# Nanobody mutants against a Phocaeicola S24 family peptidase

The target is an S24 family peptidase from Phocaeicola.

Target sequence: MLSSESEKEEKLPSVNQTYEGAPYFNVDFIGGFDVIVNDQTRNPDFYINYPPYNQEGVVWCNLTGHSMEPEISNGDIIALREVTTPIQYLPAGEIYGIVTEEYRTVKRVRLSQKEGFVRLIPSNKSEEFCEQEIPISMILKVYAVLGSIRKFF

Starting nanobody, numbered sequentially along the chain: QVQLQESGGGLVQPGGSLRLSCAASGSTSSIVNIGWYRQAPGKQREQVATIFRKGVINYADSVKGRFTISRDNAKNTVYLQMNSLKPEDTAVYYCNAVTRTRTGGIRNSWGQGTQVTVSS

Co-folded model of the target and the binder:
């Protein structure tokens, strides 16, 4: 019997296996997206089919916070791809998701003139948000932020 | 939640010294880094000196060698020793603490600021 049984037996645990597009998880990047995605204990909530971002390893999640406004608004959906290249060698001035020993954040990243530091630059220019230089040694994981979807509802 | 109180600002002549203090209270165990920013009239607030939980220190290039940040963990107080002051150091100095939130993000806490004026 050419059957759904054979197809079921070949089903893989990968979040990208059964659907067109990149997986979306209804979780906040700030709240530990990296842990949820990497241990693979949770299925995607759905898939987002946007061909420029359908490459292997791309995942979508939510972003909370106001530091990247107006470029990325609180509650927007962001496309992420983990990068393994050390942060000091990545394209400068692009938006990255940064996992540190202490916290998670999304910022524009530029090199510091000081060896061993990077500059985390908010898009929001109100006085409560400011550029911070942090030690590279704090950084555990880096994700390229490829794009975002603005939600109005 | 962290509250910050600055003190030690004032008027000083070029070449003089001042020592700023920042007392932190509240949920101080959540502080990831603490330090000083400054803002001159018509300019953006800029980082001056920051000390991180593990003792790494970052100074702005414009103050390196002249300013020294230190902390007294018993008093939850951070100090900025400012030597060889220049007119371009004139600004409102703000204490800043970055705290880890329960959800894994960060929050900035700011003091009300203390004026430093360097003029002859």
């Amino acid at each position: 019997m050419l059957s759904s049984e054979s197809e079921k037996e070949e089903k893989l645990p990968s979040v990208n296996q059964t659907y067109e597009g990149a997986p979306y998880f209804n979780v906040d990047f700030i709240g530990g997206f990296d842990v949820i995605v990497n241990d693979q204990t949770r299925n995607p909530d759905f898939y987002i089919n946007y061909p420029p971002y359908n490459q292997e390893g791309v995942v979508w999640c939510n972003l909370t916070g106001h530091s990247m406004e107006p470029e990325i608004s609180n509650g927007d959906i962001i496309a992420l791809r983990e990068v393994t290249t050390p942060i000091q060698y990545l394209p400068a001035g692009e938006i990255y998701g940064i996992v540190t020993e202490e916290y998670r954040t999304v910022k524009r990243v530029r090199l510091s003139q000081k060896e061993g530091f990077v500059r985390l630059i908010p898009s929001n220019k109100s006085e409560e948000f400011c550029e911070q230089e942090i030690p590279i040694s704090m950084i555990l994981k880096v994700y390229a932020v490829l794009g975002s979807i603005r939600k109005f509802f | 939640q962290v509250q910050l109180q600055e003190s030690g600002g004032g008027l000083v002549q070029p070449g003089g010294s001042l020592r700023l203090s920042c007392a932190a209270s509240g949920s101080t165990s959540s502080i990831v880094n603490i330090g000083w920013y400054r803002q001159a009239p018509g300019k953006q607030r800029e980082q001056v000196a920051t000390i991180f939980r593990k003792g790494v220190i970052n100074y702005a290039d414009s103050v390196k060698g002249r300013f020294t940040i230190s902390r007294d963990n018993a008093k939850n107080t951070v100090y900025l020793q400012m030597n060889s002051l220049k007119p371009e150091d004139t600004a409102v100095y703000y204490c800043n603490a970055v705290t880890r939130t329960r959800t894994g993000g960060i929050r900035n806490s700011w003091g009300q600021g203390t004026q430093v004026t360097v003029s002859s």

Nothing here is measured: all structures and effects on binding are computational predictions.

## p.Ile106Leu

This CDR3 mutant comes out behind the starting design in the prediction. Leucine rests against target Tyr103 as isoleucine does, and binder Arg107 and Asn108 gain contacts around target Glu128. However, binder Tyr37 and Gly104 lose their hydrogen bonds to the backbone of target Glu131 and Arg104, respectively. The different branching may shift the loop unfavorably. The starting design remains the current lead.

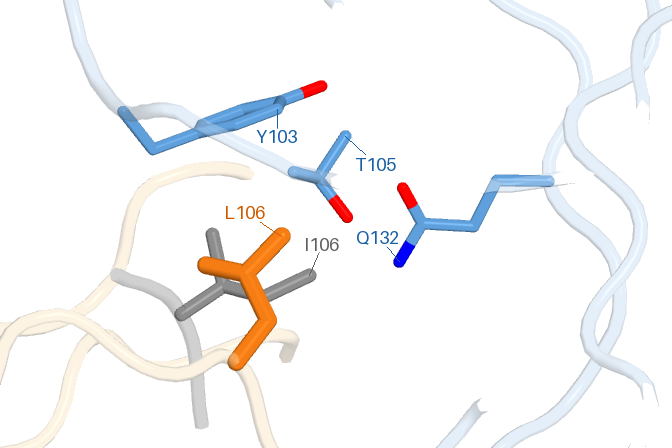
Binder p.Ile106Leu is shown with the old side chain in gray, the new one in orange, and target Tyr103, Thr105 and Gln132 in blue. Throughout, dashed lines are the polar contacts of just the one model drawn; the text follows the consensus of the predictions, so the two can differ.

## p.Arg100His

Predicted binding is essentially unchanged. This CDR3 position trades a salt bridge to target Glu102 for packing against target Tyr103. Binder Val98 and Arg107 gain contacts while binder Tyr37 and Gly104 lose theirs, so the changes may cancel. The mutation is not kept.

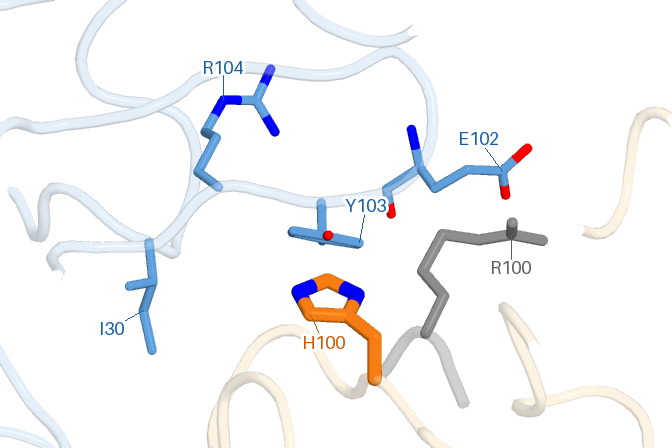
Binder p.Arg100His is shown with target Ile30, Glu102, Tyr103 and Arg104.

## p.Val32Met

The result is a large predicted loss. In the current lead, Val32 of CDR1 sits against target Glu102 and Tyr103. The mutant cannot be placed reliably on the target, so its contacts are unknown, but methionine may be too long for this spot.

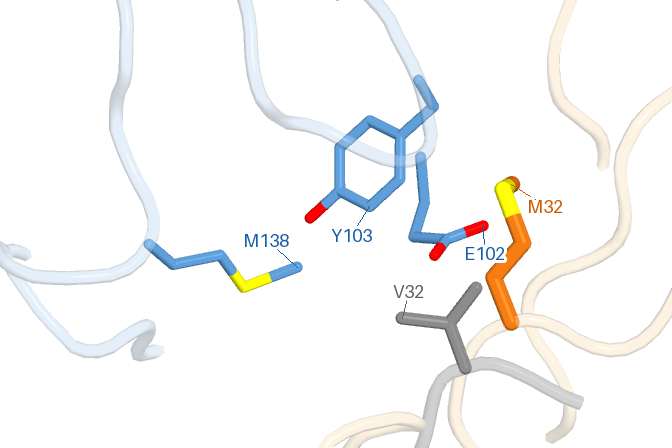
Binder p.Val32Met is shown with target Glu102, Tyr103 and Met138.

## p.Phe52His and p.Gly104Ala

Together these are expected to hurt badly. Phe52 of CDR2 covers a hydrophobic patch formed by target Ile134, Pro135 and Met138, while Gly104 of CDR3 hydrogen-bonds backbone to backbone with target Arg104. No dependable complex emerges for the mutant. Histidine may be too polar for the patch and alanine may restrict the loop, but their effects cannot be separated.

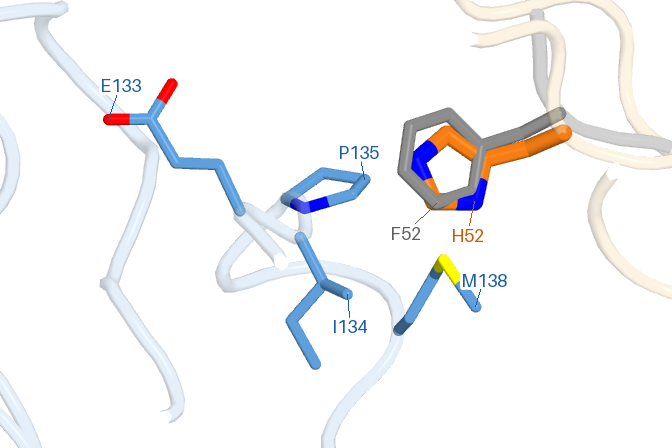
Binder p.Phe52His is shown with target Glu133, Ile134, Pro135 and Met138.

## p.Asn58Asp and p.Thr103Gly

This pair is predicted to weaken binding. Asn58 of CDR2 lies on target Phe117 and hydrogen-bonds to target Lys114 and Glu133. Aspartate makes a salt bridge with the lysine but brings a negative charge close to the glutamate, a plausible cost. Binder Val56 also loses contact with target Pro135. CDR3 position 103 only grazes target Ile30 and Gly31 before and after, although glycine's flexibility could contribute.

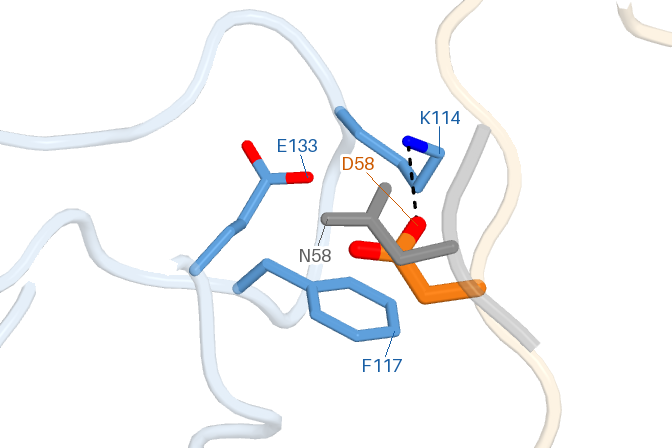
Binder p.Asn58Asp is shown with target Lys114, Phe117 and Glu133.

## p.Thr103Ser

The prediction puts this mutant about level with the current lead. Serine, like threonine, only brushes target Ile30 and Gly31, suggesting that threonine's methyl group does little here. Threonine stays.

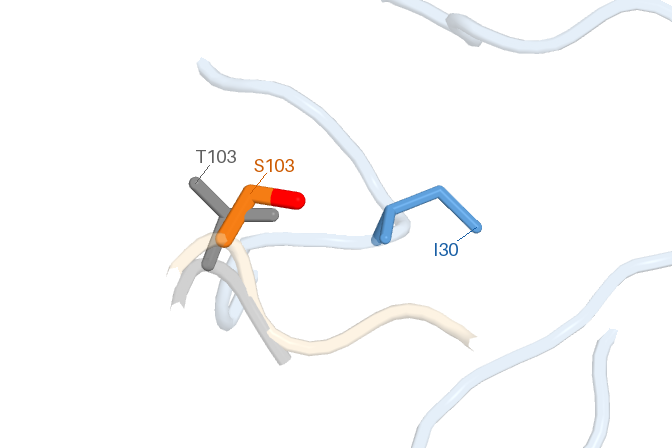
Binder p.Thr103Ser is shown with target Ile30.

## p.Lys54Asn and p.Thr103Pro

The combination gives a predicted loss. Lys54 of CDR2 forms a salt bridge with target Glu101, whereas asparagine finds no lasting partner. Proline settles against target Gly31, but binder Tyr37 and Asn108 lose hydrogen bonds to target Glu131 and Gln132. The missing charge, a stiffer CDR3 or both could be responsible.

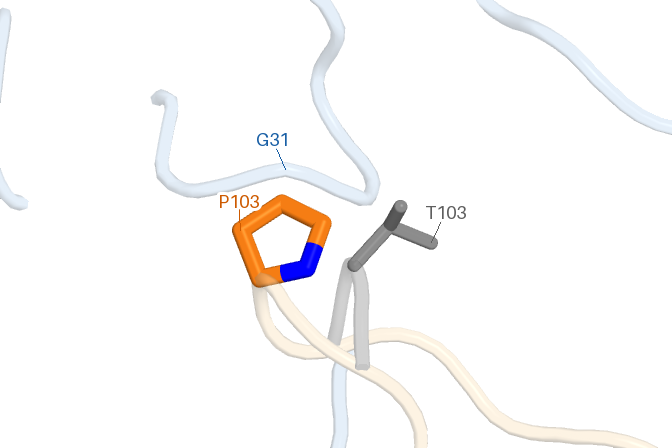
Binder p.Thr103Pro is shown with target Gly31.

## p.Val32Leu and p.Phe52Thr

This mutant falls far behind in the prediction and has no trustworthy bound structure. Leucine adds bulk where valine meets target Glu102 and Tyr103, and threonine removes the ring that covers target Ile134, Pro135 and Met138. Crowding at the first site and poor coverage at the second are both possible causes.

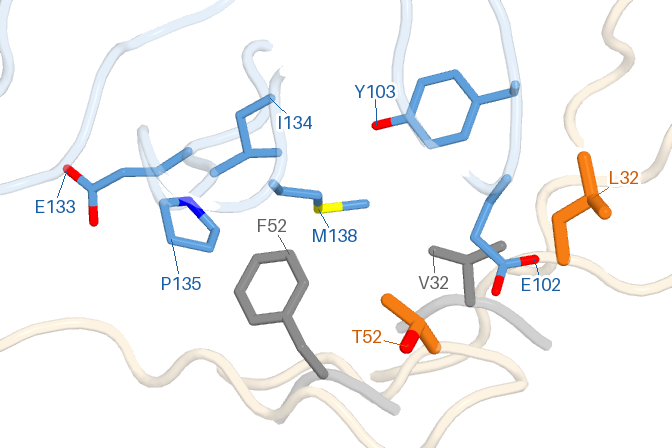
Binder p.Val32Leu and p.Phe52Thr are shown with target Glu102, Tyr103, Glu133, Ile134, Pro135 and Met138.

## p.Lys54Tyr

Tyrosine is predicted to weaken binding sharply. The salt bridge to target Glu101 disappears, and the ring hardly reaches that residue or target Glu102. New packing between binder Arg45 and target Cys130 apparently does not compensate. Consistent with the asparagine-containing pair, this single mutation suggests that the acidic target loop favors a positive charge here.

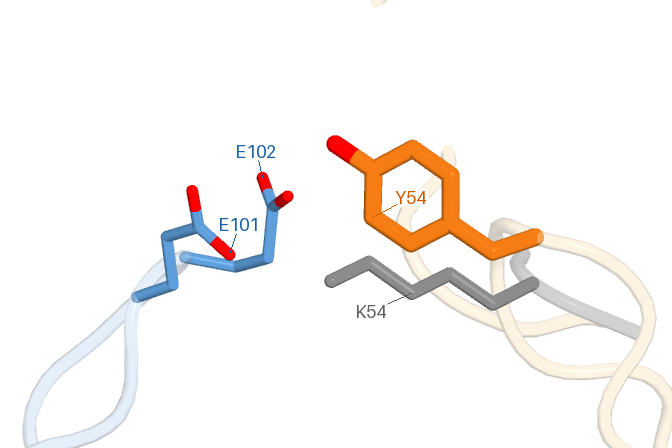
Binder p.Lys54Tyr is shown with target Glu101 and Glu102.

## p.Tyr59Phe and p.Gly104Ser

These mutations are expected to hurt in combination. CDR2 position 59 keeps its backbone hydrogen bond to target Lys114, and CDR3 position 104 keeps its backbone pairing with target Arg104. The contacts do not explain the result.

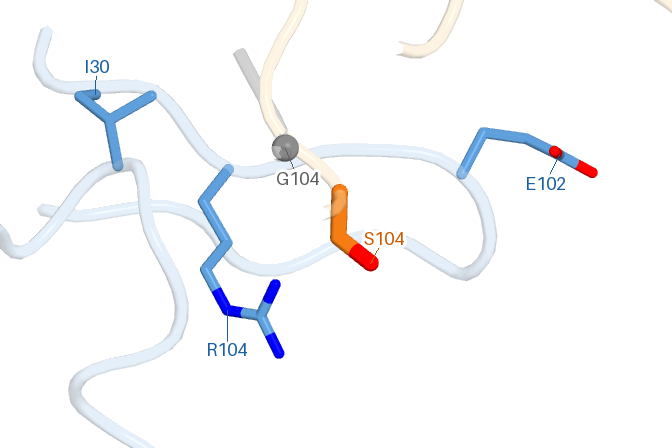
Binder p.Gly104Ser is shown with target Ile30, Glu102 and Arg104.

## p.Ile34Thr and p.Thr103Gly

The mutant comes out behind in the prediction. CDR1 position 34 has no persistent target contact with either side chain. Glycine still skims target Ile30 but no longer target Gly31, and binder Asn108 gains a hydrogen bond to the backbone of target Glu128. These contacts offer no clear cause; the cost may lie in the nanobody's own packing or flexibility.

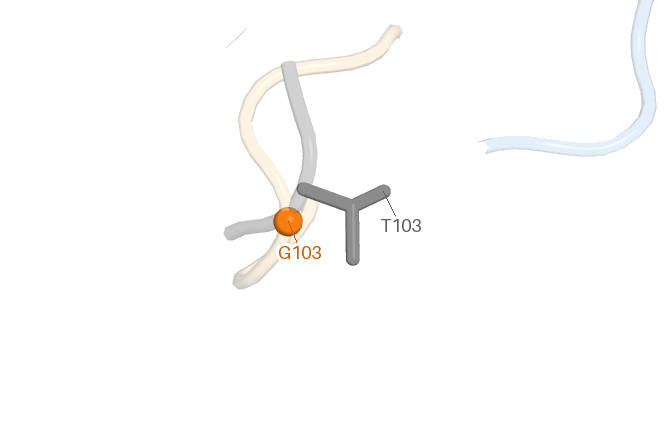
Binder p.Thr103Gly is shown with the old binder laid onto the new pose and no target residue near enough to draw.

## p.Arg53Lys and p.Val98Ala

The pair brings a predicted gain. Lysine at CDR2 position 53 preserves arginine's packing and salt bridge with target Glu102. Alanine at CDR3 position 98, like valine, makes only glancing contact with target Gln132. Binder Asn58 loses its hydrogen bond to target Lys114, so the contacts do not account for the gain, and neither mutation can be credited alone. Both are carried forward in the current lead.

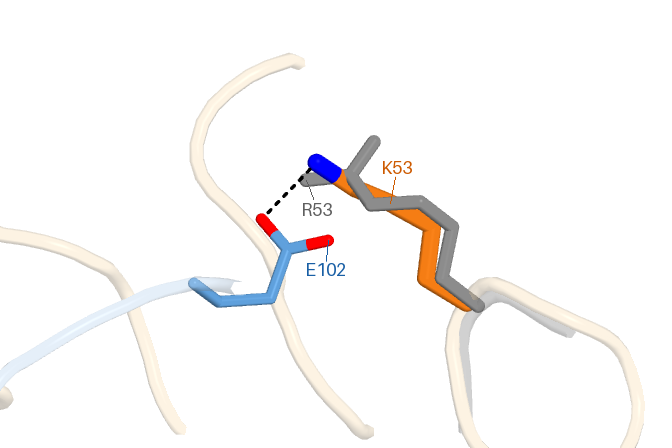
Binder p.Arg53Lys is shown with target Glu102.

## p.Phe52Lys and p.Asn108Ser

Predicted binding is far weaker than for the current lead, and the complex cannot be modelled with confidence. Lysine would put a charge on the hydrophobic patch that binder Phe52 covers. Serine may be too short to replace Asn108 of CDR3, which touches target Cys130 and hydrogen-bonds to target Gln132. Either could underlie the loss.

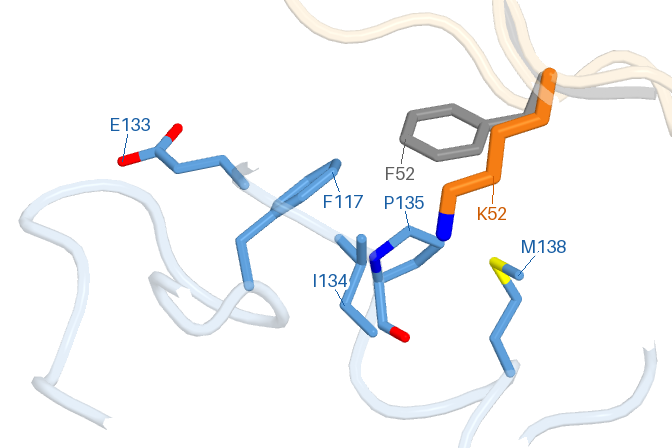
Binder p.Phe52Lys, laid onto the earlier design's pose, is shown with target Phe117, Glu133, Ile134, Pro135 and Met138.

## p.Ile106Val

Valine is predicted to strengthen binding. It stays against target Tyr103, with no contact change to explain the gain. Valine retains isoleucine's beta branching in a smaller side chain, whereas the leucine tried earlier lacks it, so a compact, beta-branched shape may suit this position. The mutation joins the current lead.

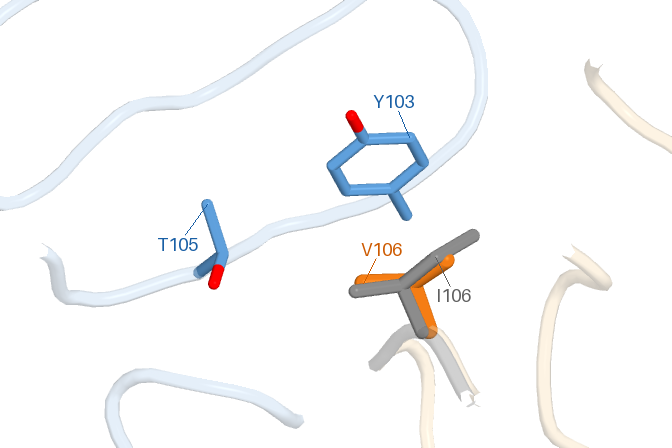
Binder p.Ile106Val is shown with target Tyr103 and Thr105.

## p.Asn33Arg and p.Phe52Tyr

A large predicted loss follows, with no reliable placement on the target. Asn33 of CDR1 only just reaches target Gln132, and arginine adds considerable length and a charge. Tyrosine adds a hydroxyl to the ring covering target Ile134, Pro135 and Met138. Either addition may be hard to accommodate.

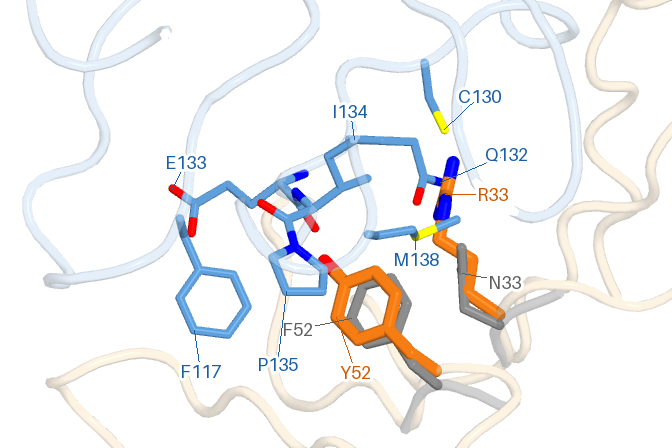
Binder p.Phe52Tyr and p.Asn33Arg, laid onto the earlier design's pose, are shown with target residues including Phe117, Gln132, Ile134, Pro135 and Met138.

## p.Val32Trp

Tryptophan is expected to hurt severely. Valine fits against target Glu102 and Tyr103, but the mutant yields no credible complex. Together with the methionine result, this suggests there is little spare room at binder position 32.

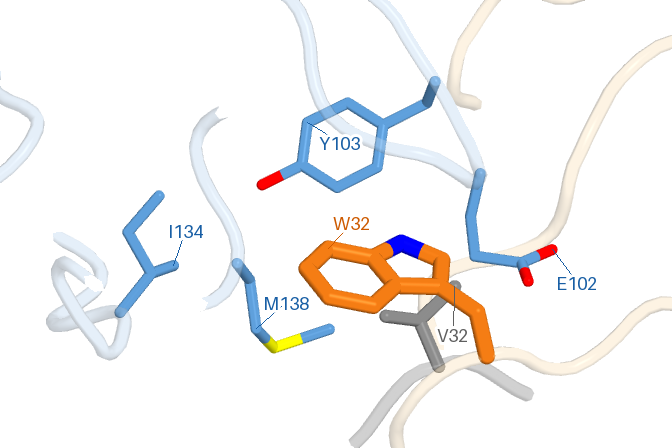
Binder p.Val32Trp is shown with target Glu102, Tyr103, Ile134 and Met138.

## p.Asn58His

The prediction shows no appreciable change. Histidine keeps the packing against target Lys114 and Phe117 and the hydrogen bond to target Glu133, which it now also leans on. Binder Asn33, Arg45 and Gln47 gain contacts along target Cys130 to Gln132, while binder Tyr37, Asn96 and Asn108 lose hydrogen bonds there. The exchange appears even, and asparagine stays.

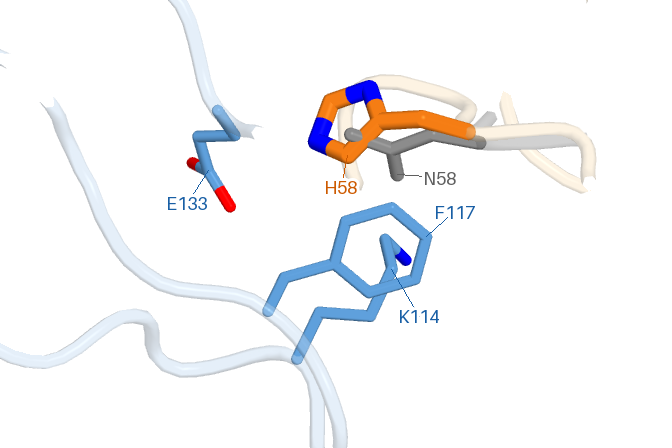
Binder p.Asn58His is shown with target Lys114, Phe117 and Glu133.

## p.Asn108Lys

This mutant lands far behind in the prediction, and its bound position is uncertain. Asparagine fits against target Cys130 while hydrogen-bonding to target Gln132. The longer, charged lysine probably cannot reproduce that arrangement.

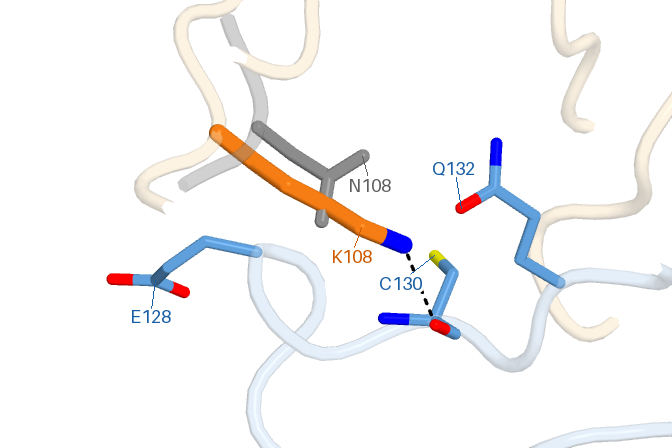
Binder p.Asn108Lys is shown with target Glu128, Cys130 and Gln132.

## Final design: p.Arg53Lys, p.Val98Ala and p.Ile106Val

The best design carries these three mutations. It comes out far ahead of the start in the prediction, and its interface is modelled with confidence.

Final sequence: QVQLQESGGGLVQPGGSLRLSCAASGSTSSIVNIGWYRQAPGKQREQVATIFKKGVINYADSVKGRFTISRDNAKNTVYLQMNSLKPEDTAVYYCNAATRTRTGGVRNSWGQGTQVTVSS

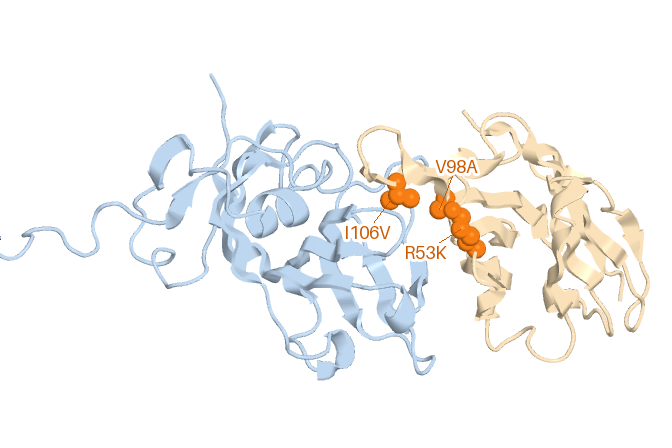
The whole final complex is shown with the target in pale blue, the binder in pale orange and the side chains that differ from the start as orange spheres.

## What the predictions favor for this target

The predictions favor close nonpolar packing flanked by complementary charges. Binder Phe52 covers target Ile134, Pro135 and Met138, with binder Val56 alongside on target Phe117 and Pro135. Every mutant replacing Phe52 suffers a large predicted loss, although each carries a second mutation. Around target Tyr103, compact valine is the preferred residue among those tried at binder positions 32 and 106.

Target Glu101 and Glu102 are met by positive side chains at binder positions 53, 54 and 100. The case for charge is clearest at Lys54, while Arg100 can give way to histidine. Binder Lys53 and Ala98 are favored as a pair.

Neutral hydrogen-bonding residues appear to suit target Glu131 to Glu133: binder Tyr37, Asn96 and Asn108, and asparagine or histidine at position 58. Binder Gly104 pairs with the target backbone, and framework Arg45, Asp61 and Trp110 engage target Glu127, Lys114 and Cys130, respectively, though these framework positions are untested.

On the binder, the predictions argue against larger side chains at 32, loss of charge at 54, leucine at 106 and lysine at 108. With less certainty, they also argue against replacing Phe52 or placing an acid at 58 beside target Glu133.